User: What surface does this nanobody cover on its target, an HTH merR-type domain-containing protein from Lactobacillales?

Target: MSERELRRNLAILPIGTVRELTLLTDRQIRYYEKNNLVHPERGKGGQRRFSLYDVDQLLKIKDYLEAGDSIKDIQEIFAKQQRKAQEKHNSQDALRRSLQSEFAKIGRFGVK

Starting nanobody: EVQLVESGGGLVQPGGSLTLSCAASGFTLSPDLMAWYRQAPGKKRELVAGVMDDGTTNYMDSVKGRFTISRDNAKNSVYLQMNSLRAEDTAVYYCAAYVSLPGLIEYWGQGTLVTVSS

Folding the sequences together gives this model.
Amino acid sequence: MSERELRRNLAILPIGTVRELTLLTDRQIRYYEKNNLVHPERGKGGQRRFSLYDVDQLLKIKDYLEAGDSIKDIQEIFAKQQRKAQEKHNSQDALRRSLQSEFAKIGRFGVK
Amino acid sequence: EVQLVESGGGLVQPGGSLTLSCAASGFTLSPDLMAWYRQAPGKKRELVAGVMDDGTTNYMDSVKGRFTISRDNAKNSVYLQMNSLRAEDTAVYYCAAYVSLPGLIEYWGQGTLVTVSS
Repeated sequence: MSERELRRNLAILPIGTVRELTLLTDRQIRYYEKNNLVHPERGKGGQRRFSLYDVDQLLKIKDYLEAGDSIKDIQEIFAKQQRKAQEKHNSQDALRRSLQSEFAKIGRFGVK
Repeated sequence: EVQLVESGGGLVQPGGSLTLSCAASGFTLSPDLMAWYRQAPGKKRELVAGVMDDGTTNYMDSVKGRFTISRDNAKNSVYLQMNSLRAEDTAVYYCAAYVSLPGLIEYWGQGTLVTVSS
């Protein structure tokens, strides 16, 4: 995960900013959270904190609903996307581990 | 120093078109989100349209189908094509950019006036 992706996932945005950026109501945002479509963190005072990744996901929910998808359809779309992202990450990790194993065999005495 | 400079505003008749541009300078990383806001006299500022760095867009309902937001990530520029303009679109339009570094940093332009009048 790149440094930019890590920062994009930082849960720093209060719900007021999210409403402004997404043009959603508090009721809509809470409904999507209840349906596990977004996962804001809780700050020290218990307030919801959102990332820019959460904003992007909320905007995609709006697009899918306008296209006629149900909440259940969107849940399945997001679950499929998460599975694909995990499979890609696992493949990259497997390649990285394989390369690290090869460098360990060759370079342990030459690198250190 | 980061600067956003809007251009393209002016006086236009109802049904007309304008293209707003926002030239950005001083960014070391592309903004995560760029947007156009507007503020009419005596009213609160409102989001008109936004575009994420991945191309995902958002539009207020009253401008859907009439306005198109786009961005050029290489130039850190954002554009608003406004068609079928109406009197209620009269406002000062502001360019905004959002960067997650460190915390959320918001950058705003000075605004450009759009007047739709017969």

Model: It covers a mostly helical surface with a basic cluster (R4, R7, R8), hydrophobic residues (L13, L21, L23, L52, L59) and an acidic D56 near K60. Numbering is sequential along each chain, with no antibody scheme. All structures and binding effects here are computed rather than measured.

User: What does the nanobody mutation L104D do?

Model: L104, in CDR3, rests against target L13. Aspartate is predicted to weaken binding, so the start remains the parent sequence. The variant has no reliable pose, perhaps because a charge suits that hydrophobic contact poorly.

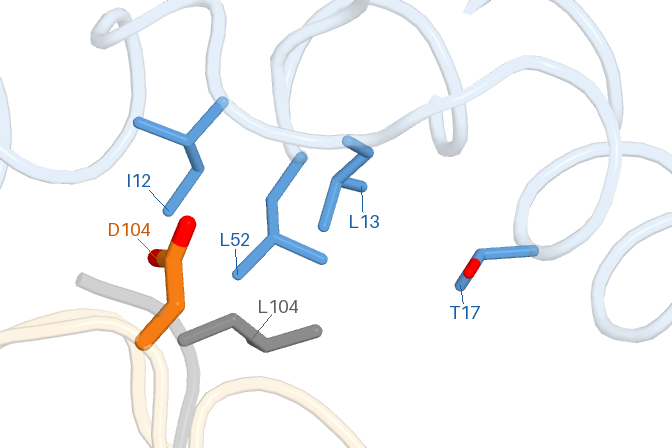
L104D near target I12, L13, T17 and L52, with the old side chain gray, the new one orange and target residues blue. The close-ups each come from a single predicted structure, whose polar contacts are dashed; only those that persist from model to model count as bonds in the text.

User: And D32E, in CDR1?

Model: D32 forms a salt bridge with target R4 and touches L52. The variant outperforms in silico and becomes the parent sequence. E32 keeps the L52 contact and pairs with target R7; its extra methylene may help the charge reach into the arginine cluster.

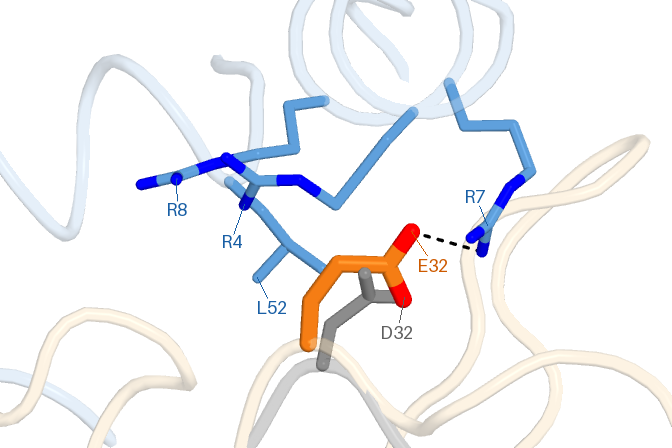
D32E with target R4, R7, R8 and L52.

User: What about L101N, in CDR3?

Model: L101 only grazes target R7 in the parent sequence. Asparagine underperforms badly in silico and is dropped. The complex cannot be modelled with confidence, an effect that so faint a contact does not explain.

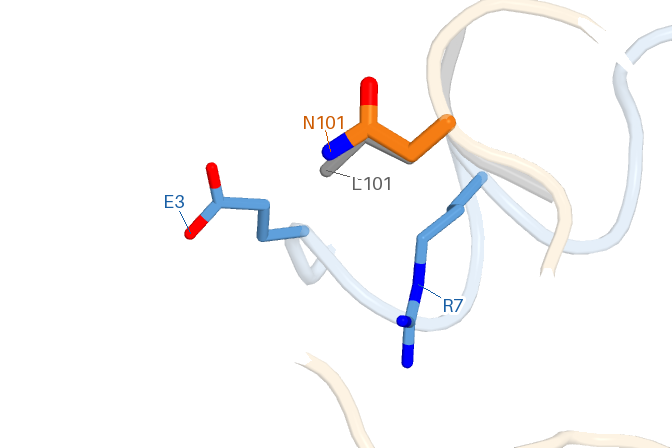
L101N with target E3 and R7.

User: Next door, how does S100W fare?

Model: S100 sits against target R7. Tryptophan is predicted to weaken binding greatly, so serine stays. No dependable pose emerges, possibly because the indole ring is too large for the space.

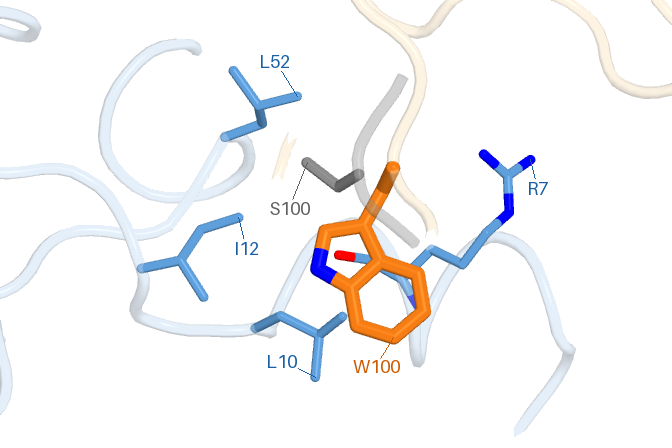
S100W with target R7, L10, I12 and L52.

User: What happens with L33N?

Model: L33, in CDR1, lies against target L21. This variant falls far below the parent sequence in silico. Its placement is uncertain; a polar amide probably cannot replace the hydrophobic contact between two leucines, despite its similar size.

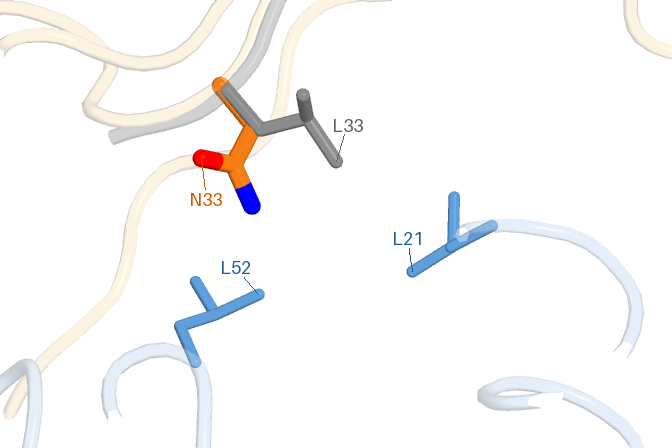
L33N with target L21 and L52.

User: And D54T, in CDR2?

Model: D54 makes a salt bridge with target K60 and lies near the negative charge of target D56. The mutation is predicted to strengthen binding greatly and joins E32 in the parent sequence. T54 touches D56 and hydrogen-bonds to it. Replacing repulsion with a hydrogen bond apparently outweighs losing the salt bridge.

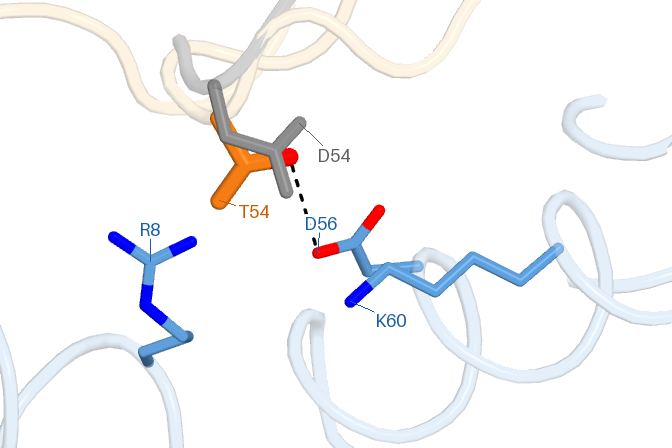
D54T with target R8, D56 and K60.

User: What does G103N do?

Model: G103, in CDR3, just brushes target I12. Predicted binding is about the same, and glycine stays. Asparagine also only skims I12, so its amide seems to add little.

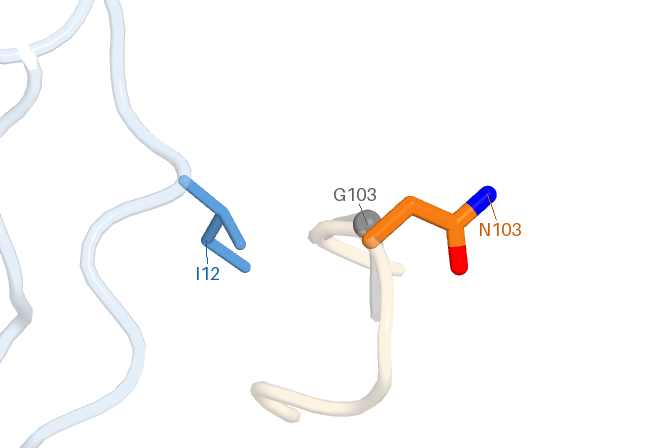
G103N with target I12.

User: How about S100A?

Model: In the current parent sequence, S100 hydrogen-bonds to the backbone of target R7 and touches L52. Alanine performs comparably in silico and is not adopted. A100 rests on R7, while binder S30 gains a hydrogen bond to target R4. Taken with tryptophan, this suggests that small size matters more than the hydroxyl.

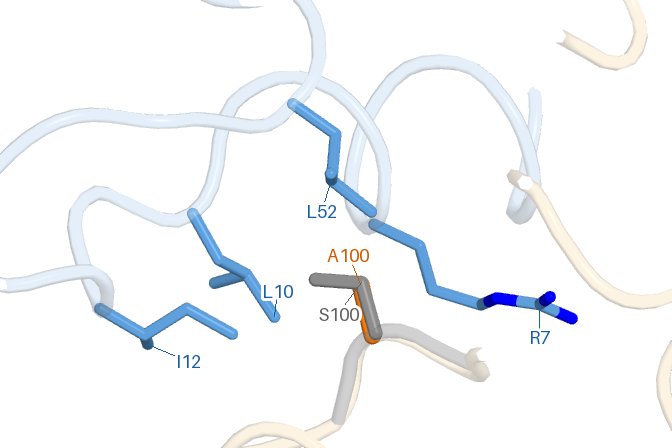
S100A with target R7, L10, I12 and L52.

User: And G103K?

Model: The glycine has just its marginal contact with target I12. Lysine leaves predicted binding essentially unchanged, so the parent sequence stands. It hardly reaches I12 either, and its charge apparently finds no partner.

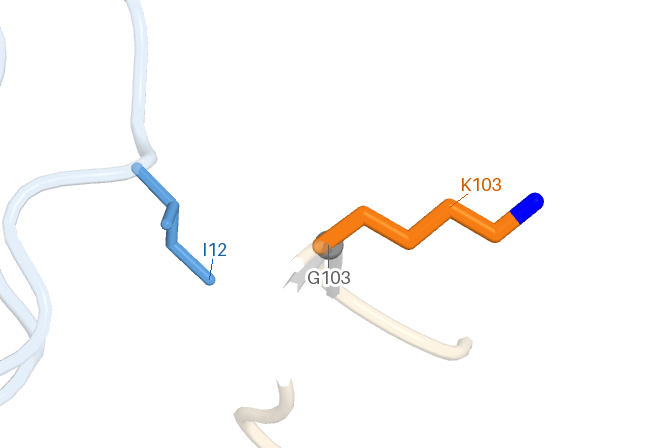
G103K with target I12.

User: What does T54Q change?

Model: T54 lies against target D56 and hydrogen-bonds to it. Glutamine underperforms in silico, so threonine is kept. Q54 leans on target R8 instead, suggesting that the longer side chain carries its polar group away from D56.

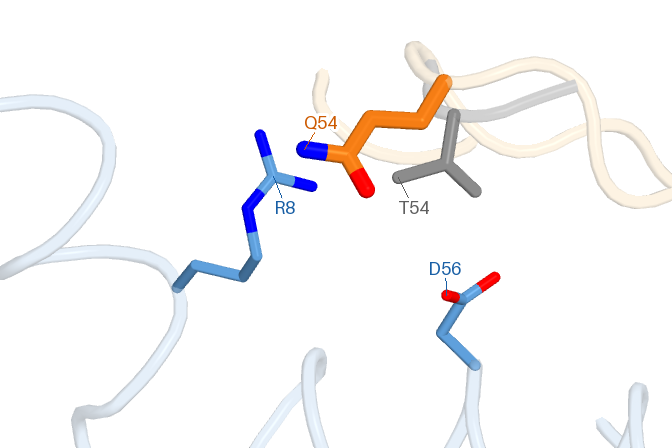
T54Q with target R8 and D56.

User: What about D53Y, also in CDR2?

Model: D53 forms salt bridges with target R4 and R8. Tyrosine is predicted to strengthen binding and enters the parent sequence. Y53 lies against R4, and binder E32 switches its salt bridge from R7 to R4. Binder L29 gains contact with target E3, and the S30 backbone hydrogen-bonds to R4, while binder M52 loses contact with target L52. The benefit may come from both the ring's broad surface and this rearrangement.

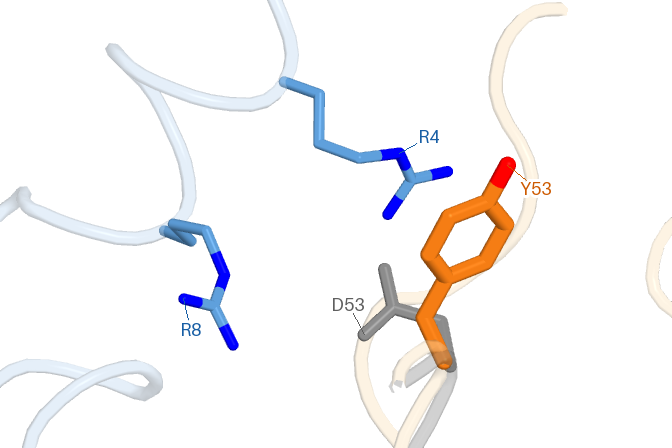
D53Y with target R4 and R8.

User: How does P31Y fare?

Model: P31, in CDR1, makes only glancing contact with target R4. The variant underperforms sharply in silico and is set aside. Y31 scarcely meets R4 either. Binder S100 gains contact with target R7, but binder L29 loses target E3 and R7, and the S30 backbone loses its bond to R4. Proline may hold the loop in a shape that positions its neighbours.

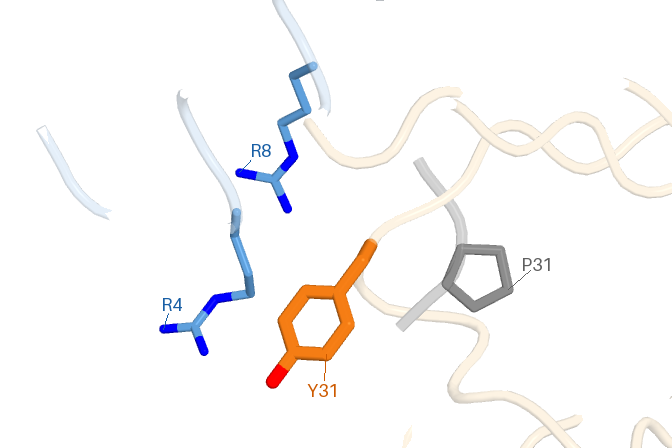
P31Y with target R4 and R8.

User: And G103V?

Model: G103 lies at the edge of target I12. Valine is neutral in silico and is not carried forward. Even this branched hydrophobic side chain makes minimal contact with I12, probably too little to matter.

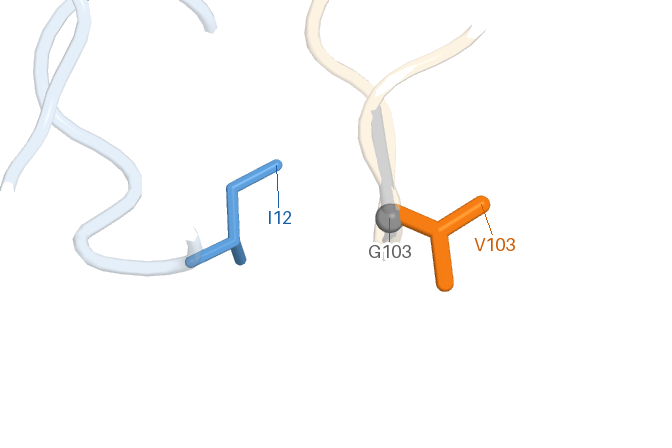
G103V with target I12.

User: What happens with E32K?

Model: E32 now forms salt bridges with target R4 and R8, touches R8 and L52, and lies near the like-charged D56. Lysine is predicted to weaken binding severely, so glutamate stays. No trustworthy pose results. Repulsion from the arginines likely outweighs any attraction to D56.

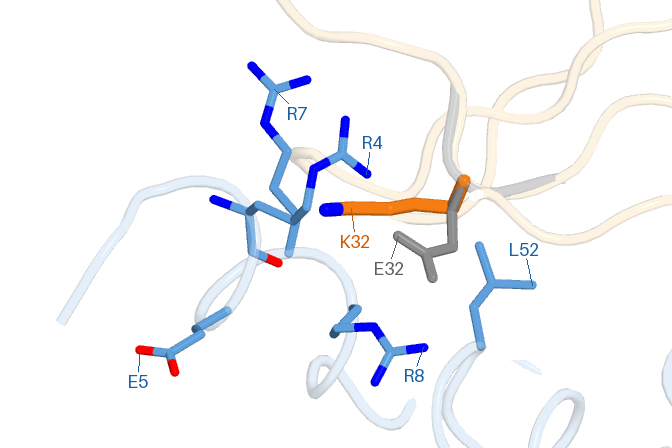
E32K with target R4, E5, R7, R8 and L52.

User: What about P102M, in CDR3?

Model: P102 lightly brushes target L10. The variant roughly matches the parent sequence in silico, and proline stays. M102 grazes target I12, and binder L104 gains contact with target L52, neither apparently enough to make a difference.

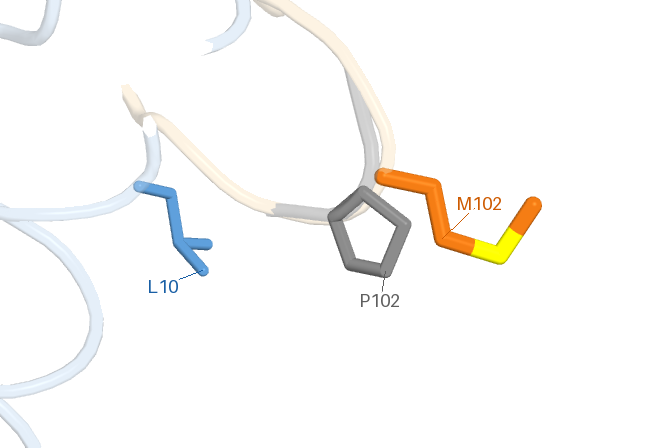
P102M with target L10.

User: And M52V, in CDR2?

Model: Binder M52 lies across target D56 and L59. Valine underperforms by a wide margin in silico and is rejected. The pose shifts, leaving V52 in faint contact with target F103. Binder L29 loses target E3, and binder E32 loses its R4 salt bridge and its packing against R8. Methionine's long, flexible side chain may be needed to seat the nanobody.

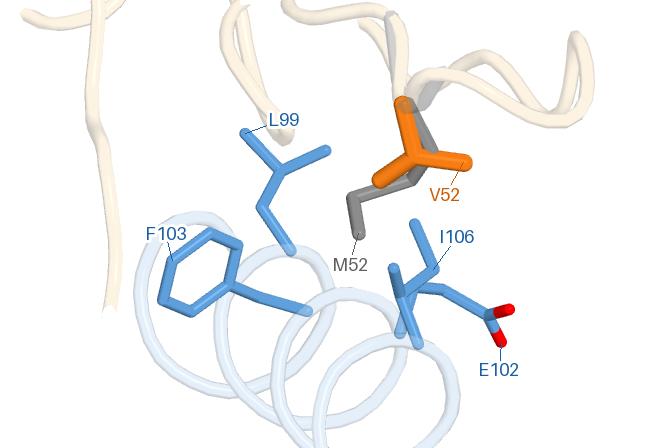
M52V with target L99, E102, F103 and I106.

User: What does G103I do?

Model: Binder G103 is only just in contact with target I12. Isoleucine makes no appreciable difference to predicted binding, so glycine remains. The contact stays slight, as with asparagine, lysine and valine, suggesting a position on the rim of the interface.

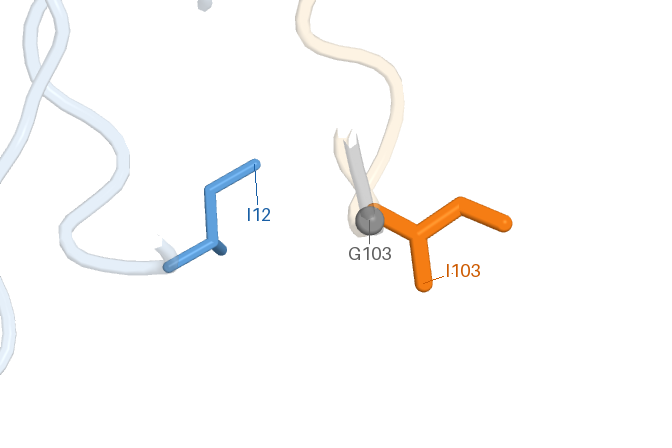
G103I with target I12.

User: Which variant ranks highest overall?

Model: The one carrying D32E, D53Y and D54T. It far outperforms the start in silico, and its interface is modelled with confidence.

Its sequence: EVQLVESGGGLVQPGGSLTLSCAASGFTLSPELMAWYRQAPGKKRELVAGVMYTGTTNYMDSVKGRFTISRDNAKNSVYLQMNSLRAEDTAVYYCAAYVSLPGLIEYWGQGTLVTVSS

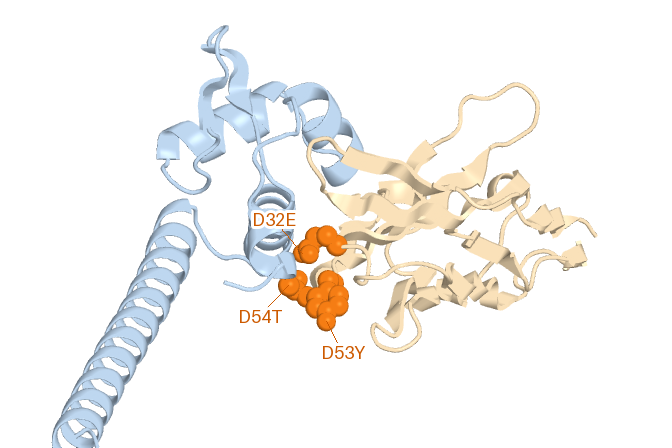
The whole complex, with the target pale blue, the binder pale orange and the D32E, D53Y and D54T side chains as orange spheres.

User: What does this target want from a binder?

Model: At the target's arginine cluster, the predictions favor glutamate at binder position 32 and tyrosine at 53. Around target D56 and L59, they favor a long hydrophobic methionine at 52 and a short, neutral hydrogen-bond donor such as threonine at 54. They also favor leucines at 33, 101 and 104, facing target L21, R7 and L13 respectively, along with proline at 31 and a small residue at 100.

Other modelled contacts are untested by mutation. Binder L47 and Y98 cover target L21, binder T56 hydrogen-bonds to target D56, binder N58 bonds to target K62 and the backbone of L21 and T22, and binder K64 pairs with target E66.

The predictions argue against a positive charge at binder position 32, aspartate or glutamine at 54, valine at 52, bulky aromatics at 31 or 100, and polar replacements for the three leucines. Positions 102 and 103 tolerate the mutations tried, with no predicted gain.